# Side-chain swaps in a nanobody against a DUF2087 domain-containing protein

The target is a DUF2087 domain-containing protein from Alphaproteobacteria: MREKLKQWVLQAVDHRGGKASIVDVARHIWAEHEAELKSAGDLFYTWQYDMRWAAQKLRDDGILAIDRNRHWVRAR

The starting nanobody, numbered sequentially like the target, is: QVQLVESGGGLVQPGGRLRLSCAASGFTFPIIEMQWYRQSPGTERELVAAIDILGGTTDYGDSVKGRFTISRDNAKTTVYLEMNSLKPEDTATYYCSAIESFTEYWGRGTQVTVSS

The two are predicted to dock like this:
């Protein structure tokens, strides 16, 4: 599930041209994956926290960066 | 009605310390994350610190890492910013923000002035 959230974060950022606010990423993931999130048990209640965790792992790996307005930006 | 109330700002000498507080109330849905931003006149707003309310993730602006610490009260939706080793360049209006589901709310800000 957390590996899917990494993929979904990257897809959302890429859809917005390689840079997106955290709220915009959350809205995109919801728009694309609402049914899966609704059926995912505890993930339905925690997915926005897990999304942030996934983004942090992508940042640790150098795939994603954050700018001074806290937008997520593709680093590679 | 949604409210974010910052407090703890003021005038301090370089090398000094301050603790900012942000109390959140009036939210219908759970707050996901709270943040501190700052802005000086003529500059863009910049991230200072962020914390998710479950306490799993923190984030800091590069210029404050190691000097500032964000924390939250376990019993309330209140966050703190402990500011140590303050520098003149930390002078700014500090804003609290909170993300509720897909909406971001902002406080009115509190002034921090670091001057000799």
């Amino acid at each position: 599930m957390r590996e899917k959230l990494k993929q979904w974060v990257l897809q959302a950022v890429d859809h917005r041209g390689g840079k997106a606010s955290i709220v915009d990423v959350a809205r995109h993931i919801w728009a694309e994956h609402e049914a899966e999130l609704k059926s995912a048990g505890d993930l339905f209640y925690t997915w926005q926290y897990d999304m942030r965790w996934a983004a942090q792992k992508l940042r640790d790996d150098g795939i994603l960066a954050i700018d001074r307005n806290r937008h997520w930006v593709r680093a590679r | 009605q949604v409210q974010l109330v910052e407090s703890g700002g003021g005038l301090v000498q370089p090398g000094g310390r301050l603790r900012l507080s942000c109390a959140a109330s009036g939210f219908t849905f759970p707050i996901i994350e709270m943040q501190w931003y700052r802005q000086s006149p003529g500059t863009e707003r910049e991230l200072v610190a962020a914390i998710d309310i479950l306490g799993g993730t923190t984030d800091y602006g590069d210029s404050v890492k190691g000097r500032f610490t964000i924390s939250r009260d376990n019993a309330k939706t209140t966050v703190y910013l402990e500011m140590n080793s303050l520098k003149p360049e930390d002078t700014a209006t500090y804003y609290c923000s909170a993300i509720e589901s897909f909406t971001e709310y902002w406080g009115r800000g509190t002034q921090v002035t670091v001057s000799s």

Every structure and binding effect here is computed, and none is measured.

1. We begin with D59Y, in the binder's CDR2, where the aspartate forms salt bridges with target R59 and R70. Following this swap, the complex shows impaired predicted binding. No reliable pose emerges, but a neutral ring presumably cannot replace a negative charge between arginines. The starting design remains our baseline.

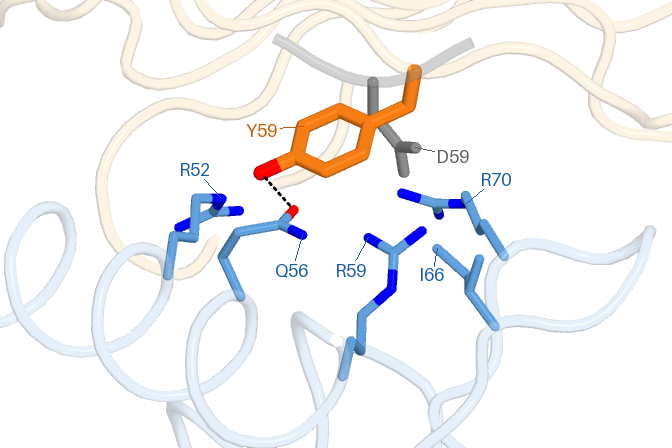
D59Y beside target R59 and R70, with the old side chain gray, the new one orange and target residues blue. The close-ups each come from a single predicted structure, whose polar contacts are dashed; the text counts only contacts that most of the models share.

2. Next comes E33W, in CDR1. This glutamate lies against target R52 and pairs its charge with both R52 and R70. Assuming the binder acquires E33W, we expect a less stable complex. The variant cannot be placed with confidence; the likely trouble is that tryptophan is bulky and cannot form those salt bridges.

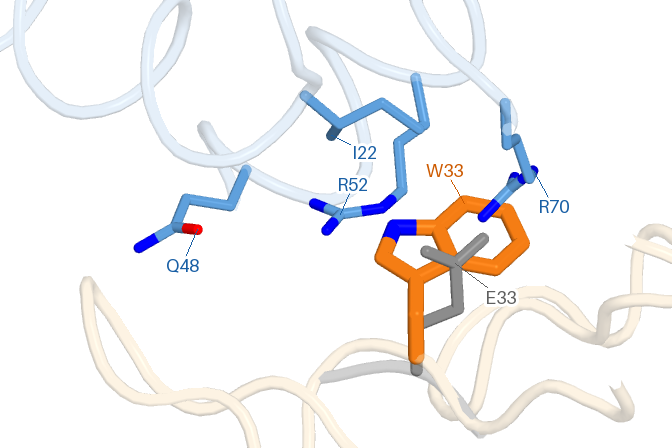
E33W laid onto the baseline pose, near target R52 and R70.

3. E33Q gives that same arginine-pairing glutamate a neutral amide. In silico, this should barely alter affinity. The binder adopts a different pose, with Q33 against target Q48 and Y49 and hydrogen-bonded to the Y49 backbone. These contacts may offset the lost salt bridges. We keep E33.

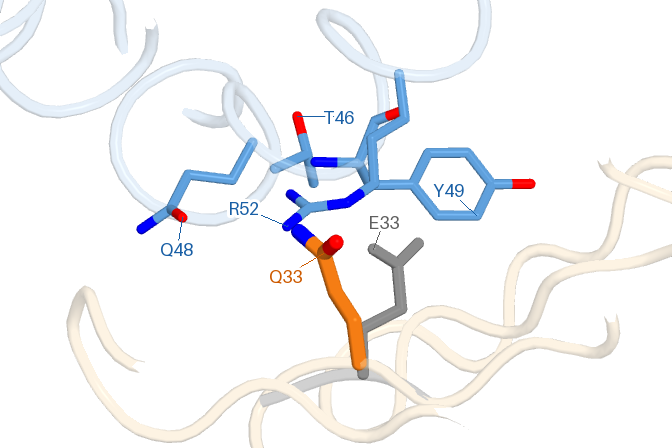
E33Q with the old binder laid onto the new pose, near target Q48, Y49 and R52.

4. Now take S101G, in CDR3, where the serine only grazes target Q48. Provided S101G is present, the binder's modelled hold tightens. The glycine backbone hydrogen-bonds to Q48, perhaps because the loop can bend closer without a side chain. This variant becomes the baseline.

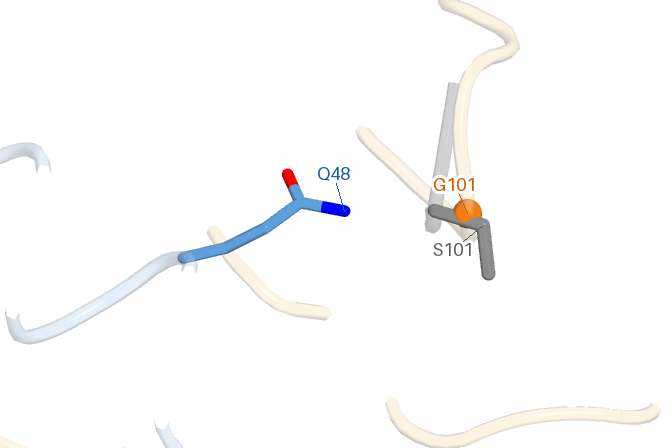
S101G beside target Q48.

5. Next door is F102L. The phenylalanine nestles against target A26, R27, W30 and W47, and its backbone hydrogen-bonds to R27. Following F102L, predicted binding is essentially unchanged. Leucine keeps that bond and most of the packing, so a ring seems unnecessary. Elsewhere, binder I31 and D52 lose contact with target Y49, and binder D59 with target R59. The baseline stands.

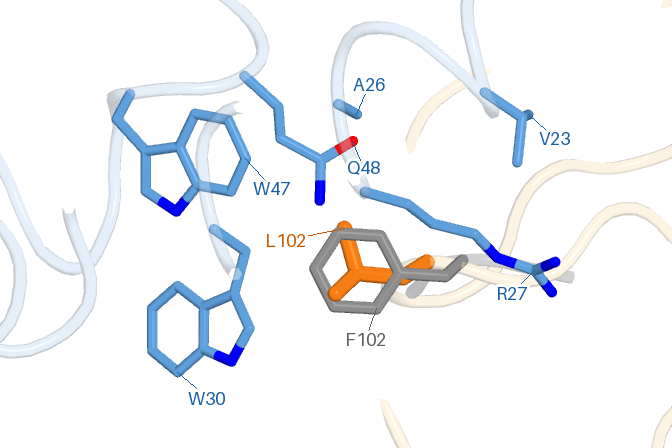
F102L among target A26, R27, W30 and W47.

6. This variant combines D52N and G101A. Binder D52, in CDR2, rests on target Y49, while G101 makes the backbone bond to target Q48. With both swaps, the complex is expected to be much less stable, and its pose is uncertain. An added methyl might disturb the glycine's turn, but we cannot separate the two effects. Neither swap is kept.

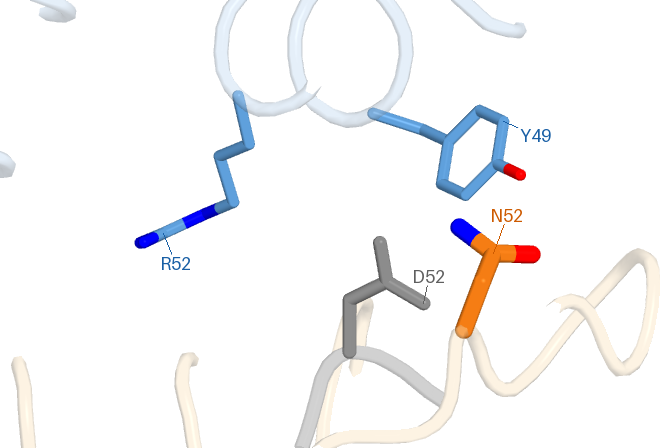
D52N beside target Y49 and R52.

7. E33T puts a short, branched residue in place of the glutamate bridging target R52 and R70. In silico, it should lower affinity sharply. There is no dependable pose to inspect. Since glutamine is tolerated and tryptophan is not, this position may need a long, slender side chain with a polar tip.

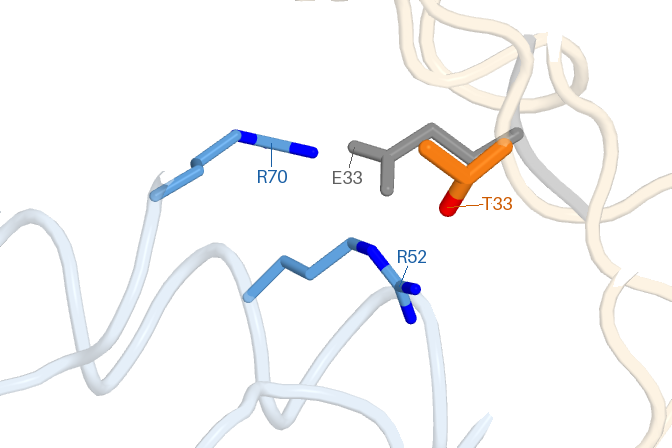
E33T laid onto the baseline pose, near target R52 and R70.

8. D52Q lengthens and neutralizes the aspartate resting on target Y49. With D52Q present, the predicted hold tightens greatly. Glutamine touches both Y49 and target R52, although binder I31 loses its backbone bond to Y49 and binder A50 leaves target R70. The extra reach plausibly matters more than the lost charge. This is our new baseline.

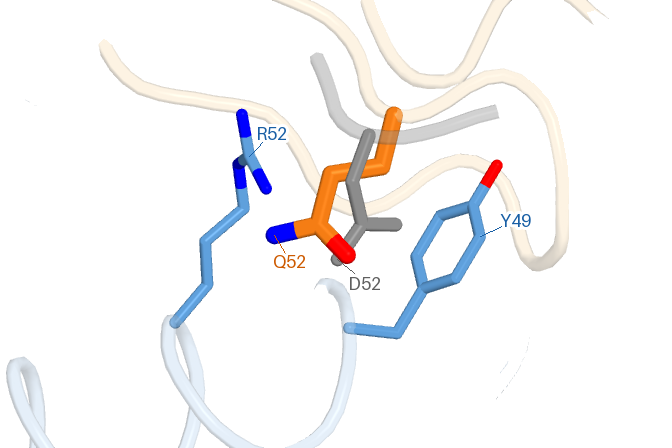
D52Q beside target Y49 and R52.

9. F102Y adds a hydroxyl to the ring lying against target A26, R27, W30 and W47. Following this swap, computed binding is impaired. Tyrosine keeps those contacts, but binder G101 loses its bond to target Q48. The hydroxyl may fit this largely nonpolar patch poorly and shift the loop, so we leave it behind.

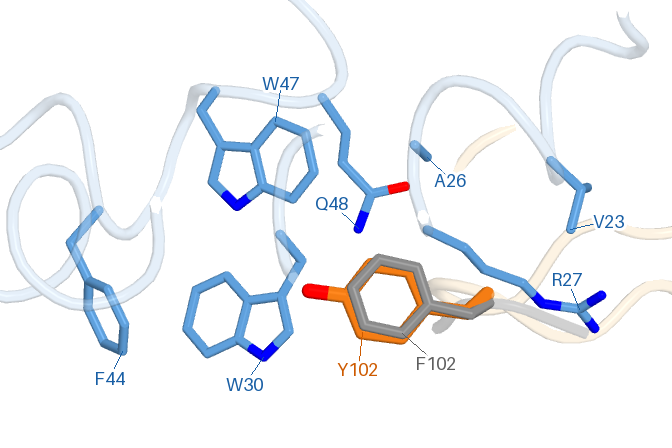
F102Y among target R27, W30, W47 and Q48.

10. Back in CDR2, we try L54I. The leucine leans on target Y49 and also makes a backbone hydrogen bond to it. Assuming the binder acquires L54I, the modelled complex is about as stable as before. Isoleucine keeps the packing without the bond, suggesting that the bond contributes little. Leucine stays.

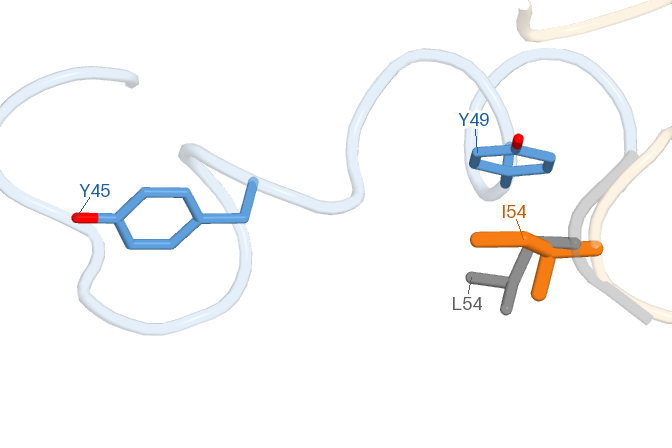
L54I near target Y45 and Y49.

11. Now G55I arrives together with F102L. Binder G55, in CDR2, has no consistent target contact, while F102 sits on the patch around target W30 and W47. In silico, the pair should raise affinity. I55 reaches target Y49, and L102 preserves the phenylalanine's contacts. The added nonpolar packing is a plausible cause, since F102L alone changes little, though that comparison uses an earlier baseline. Both swaps go forward.

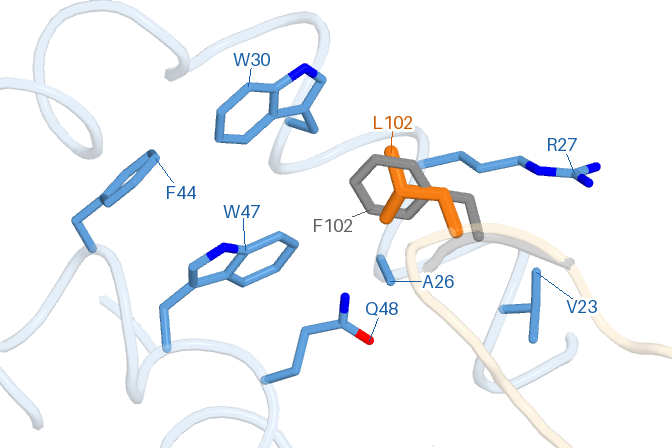
F102L among target A26, R27, W30 and W47.

12. The next variant pairs E33Y, at the salt bridges to target R52 and R70, with L54M, at a contact with target Y49. Provided both are present, the predicted hold loosens greatly, and no trustworthy pose remains. The result with E33W makes the ring at position 33 a suspect, but methionine may contribute too. We keep neither.

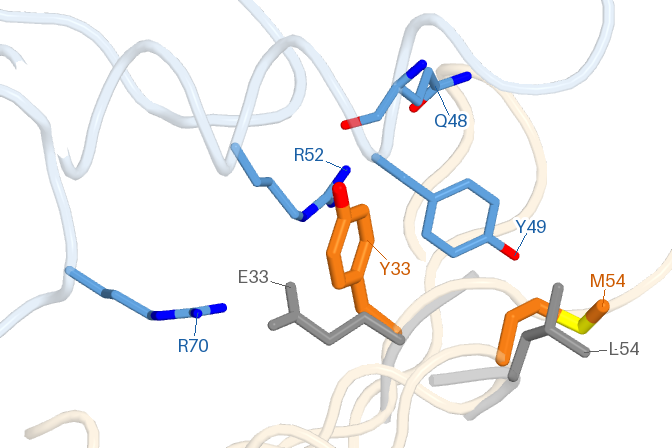
E33Y and L54M laid onto the baseline pose, near target Y49, R52 and R70.

13. Consider I32L with I55T. Binder I32, in CDR1, lies against target Q48 and Y49, and I55 also meets Y49. Following these swaps, the complex shows weaker predicted binding. L32 retains its partners, but T55 has no lasting contact, and binder D59 loses its salt bridge to target R70. A smaller, more polar residue probably covers Y49 less well, though neither swap is tested alone. The baseline stands.

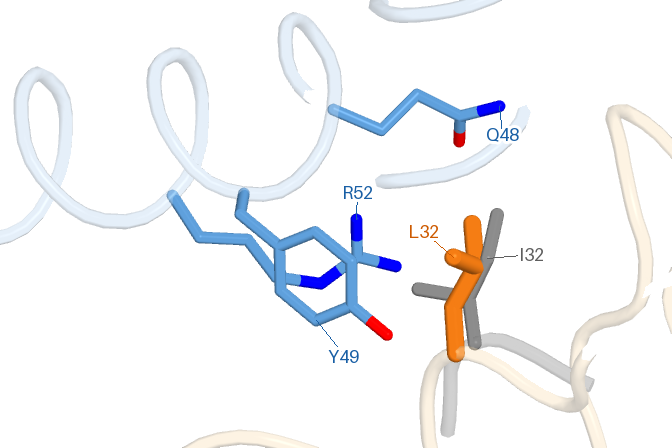
I32L beside target Q48, Y49 and R52.

14. We revisit L54I, now with both L54 and its neighbor I55 touching target Y49. If the binder acquires this swap, the complex is expected to be about equally stable. I54 only brushes Y49, so close packing from this position seems dispensable here. We retain leucine.

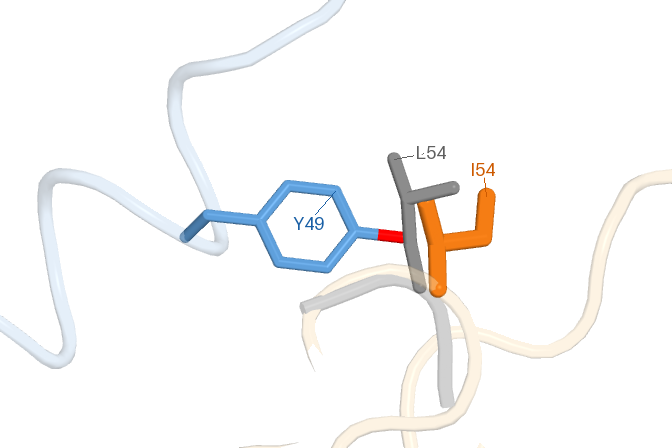
L54I beside target Y49.

15. Q52F replaces the glutamine lying along target R52 with an aromatic ring. In silico, this should lower affinity substantially. Phenylalanine still touches R52, so the contacts do not explain the drop. A flexible, polar side chain may simply suit this charged neighborhood better. Glutamine stays.

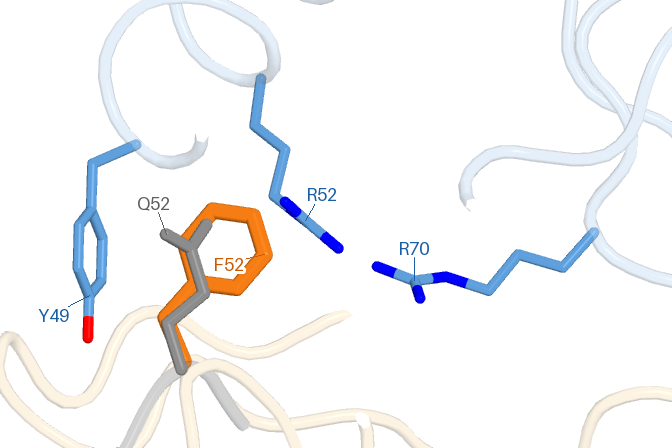
Q52F near target Y49, R52 and R70.

16. D59W replaces the aspartate whose salt bridge now goes to target R70 alone. With D59W present, the modelled hold loosens greatly. Tryptophan settles against target I66, which apparently cannot make up for the lost charge pair. That reading also fits D59Y, and the aspartate stays.

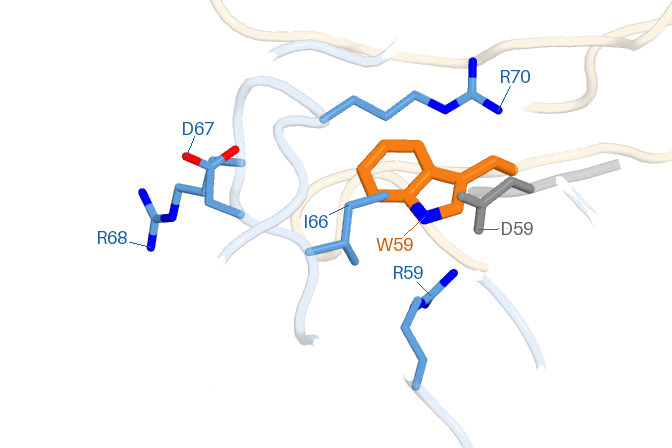
D59W near target R59, I66 and R70.

The best design overall is variant 11, carrying D52Q, G55I, S101G and F102L: QVQLVESGGGLVQPGGRLRLSCAASGFTFPIIEMQWYRQSPGTERELVAAIQILIGTTDYGDSVKGRFTISRDNAKTTVYLEMNSLKPEDTATYYCSAIEGLTEYWGRGTQVTVSS

It is predicted to bind far better than the starting nanobody, with moderate confidence in the modelled interface.

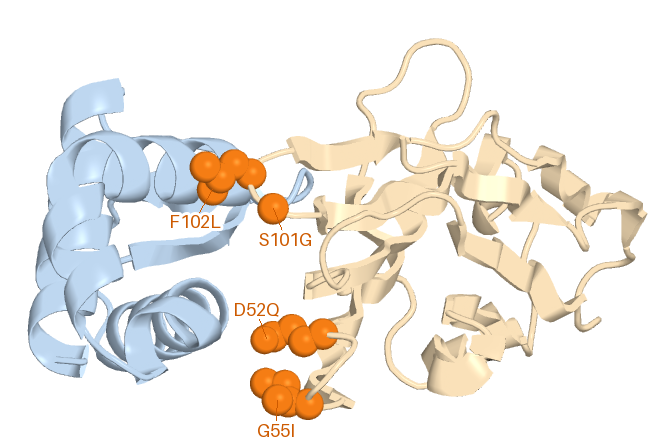
The whole final complex, with the target pale blue, the binder pale orange and side chains that differ from the start as orange spheres.

So what does this target want? The predictions favor acidic side chains facing its arginines: binder E33 against target R52 and R70, and binder D59 against R70. They also favor a long, polar glutamine at binder position 52. Around target Y49, they favor aliphatic cover from binder I32, L54 and I55, with isoleucine also acceptable at 54.

In CDR3, the preference is for glycine at 101, whose backbone bonds to target Q48, and leucine or phenylalanine at 102, against target W30 and W47. Other modelled contacts go untested by swaps: binder I99 meets target V23, while binder Q35, Y37 and R45 to L47 engage the target's R68 to R70 stretch.

The predictions argue against aromatic rings at binder positions 33, 52 and 59, threonine at 33, and tyrosine at 102. The pairs D52N with G101A and I32L with I55T are also best avoided, although the blame within each pair remains open.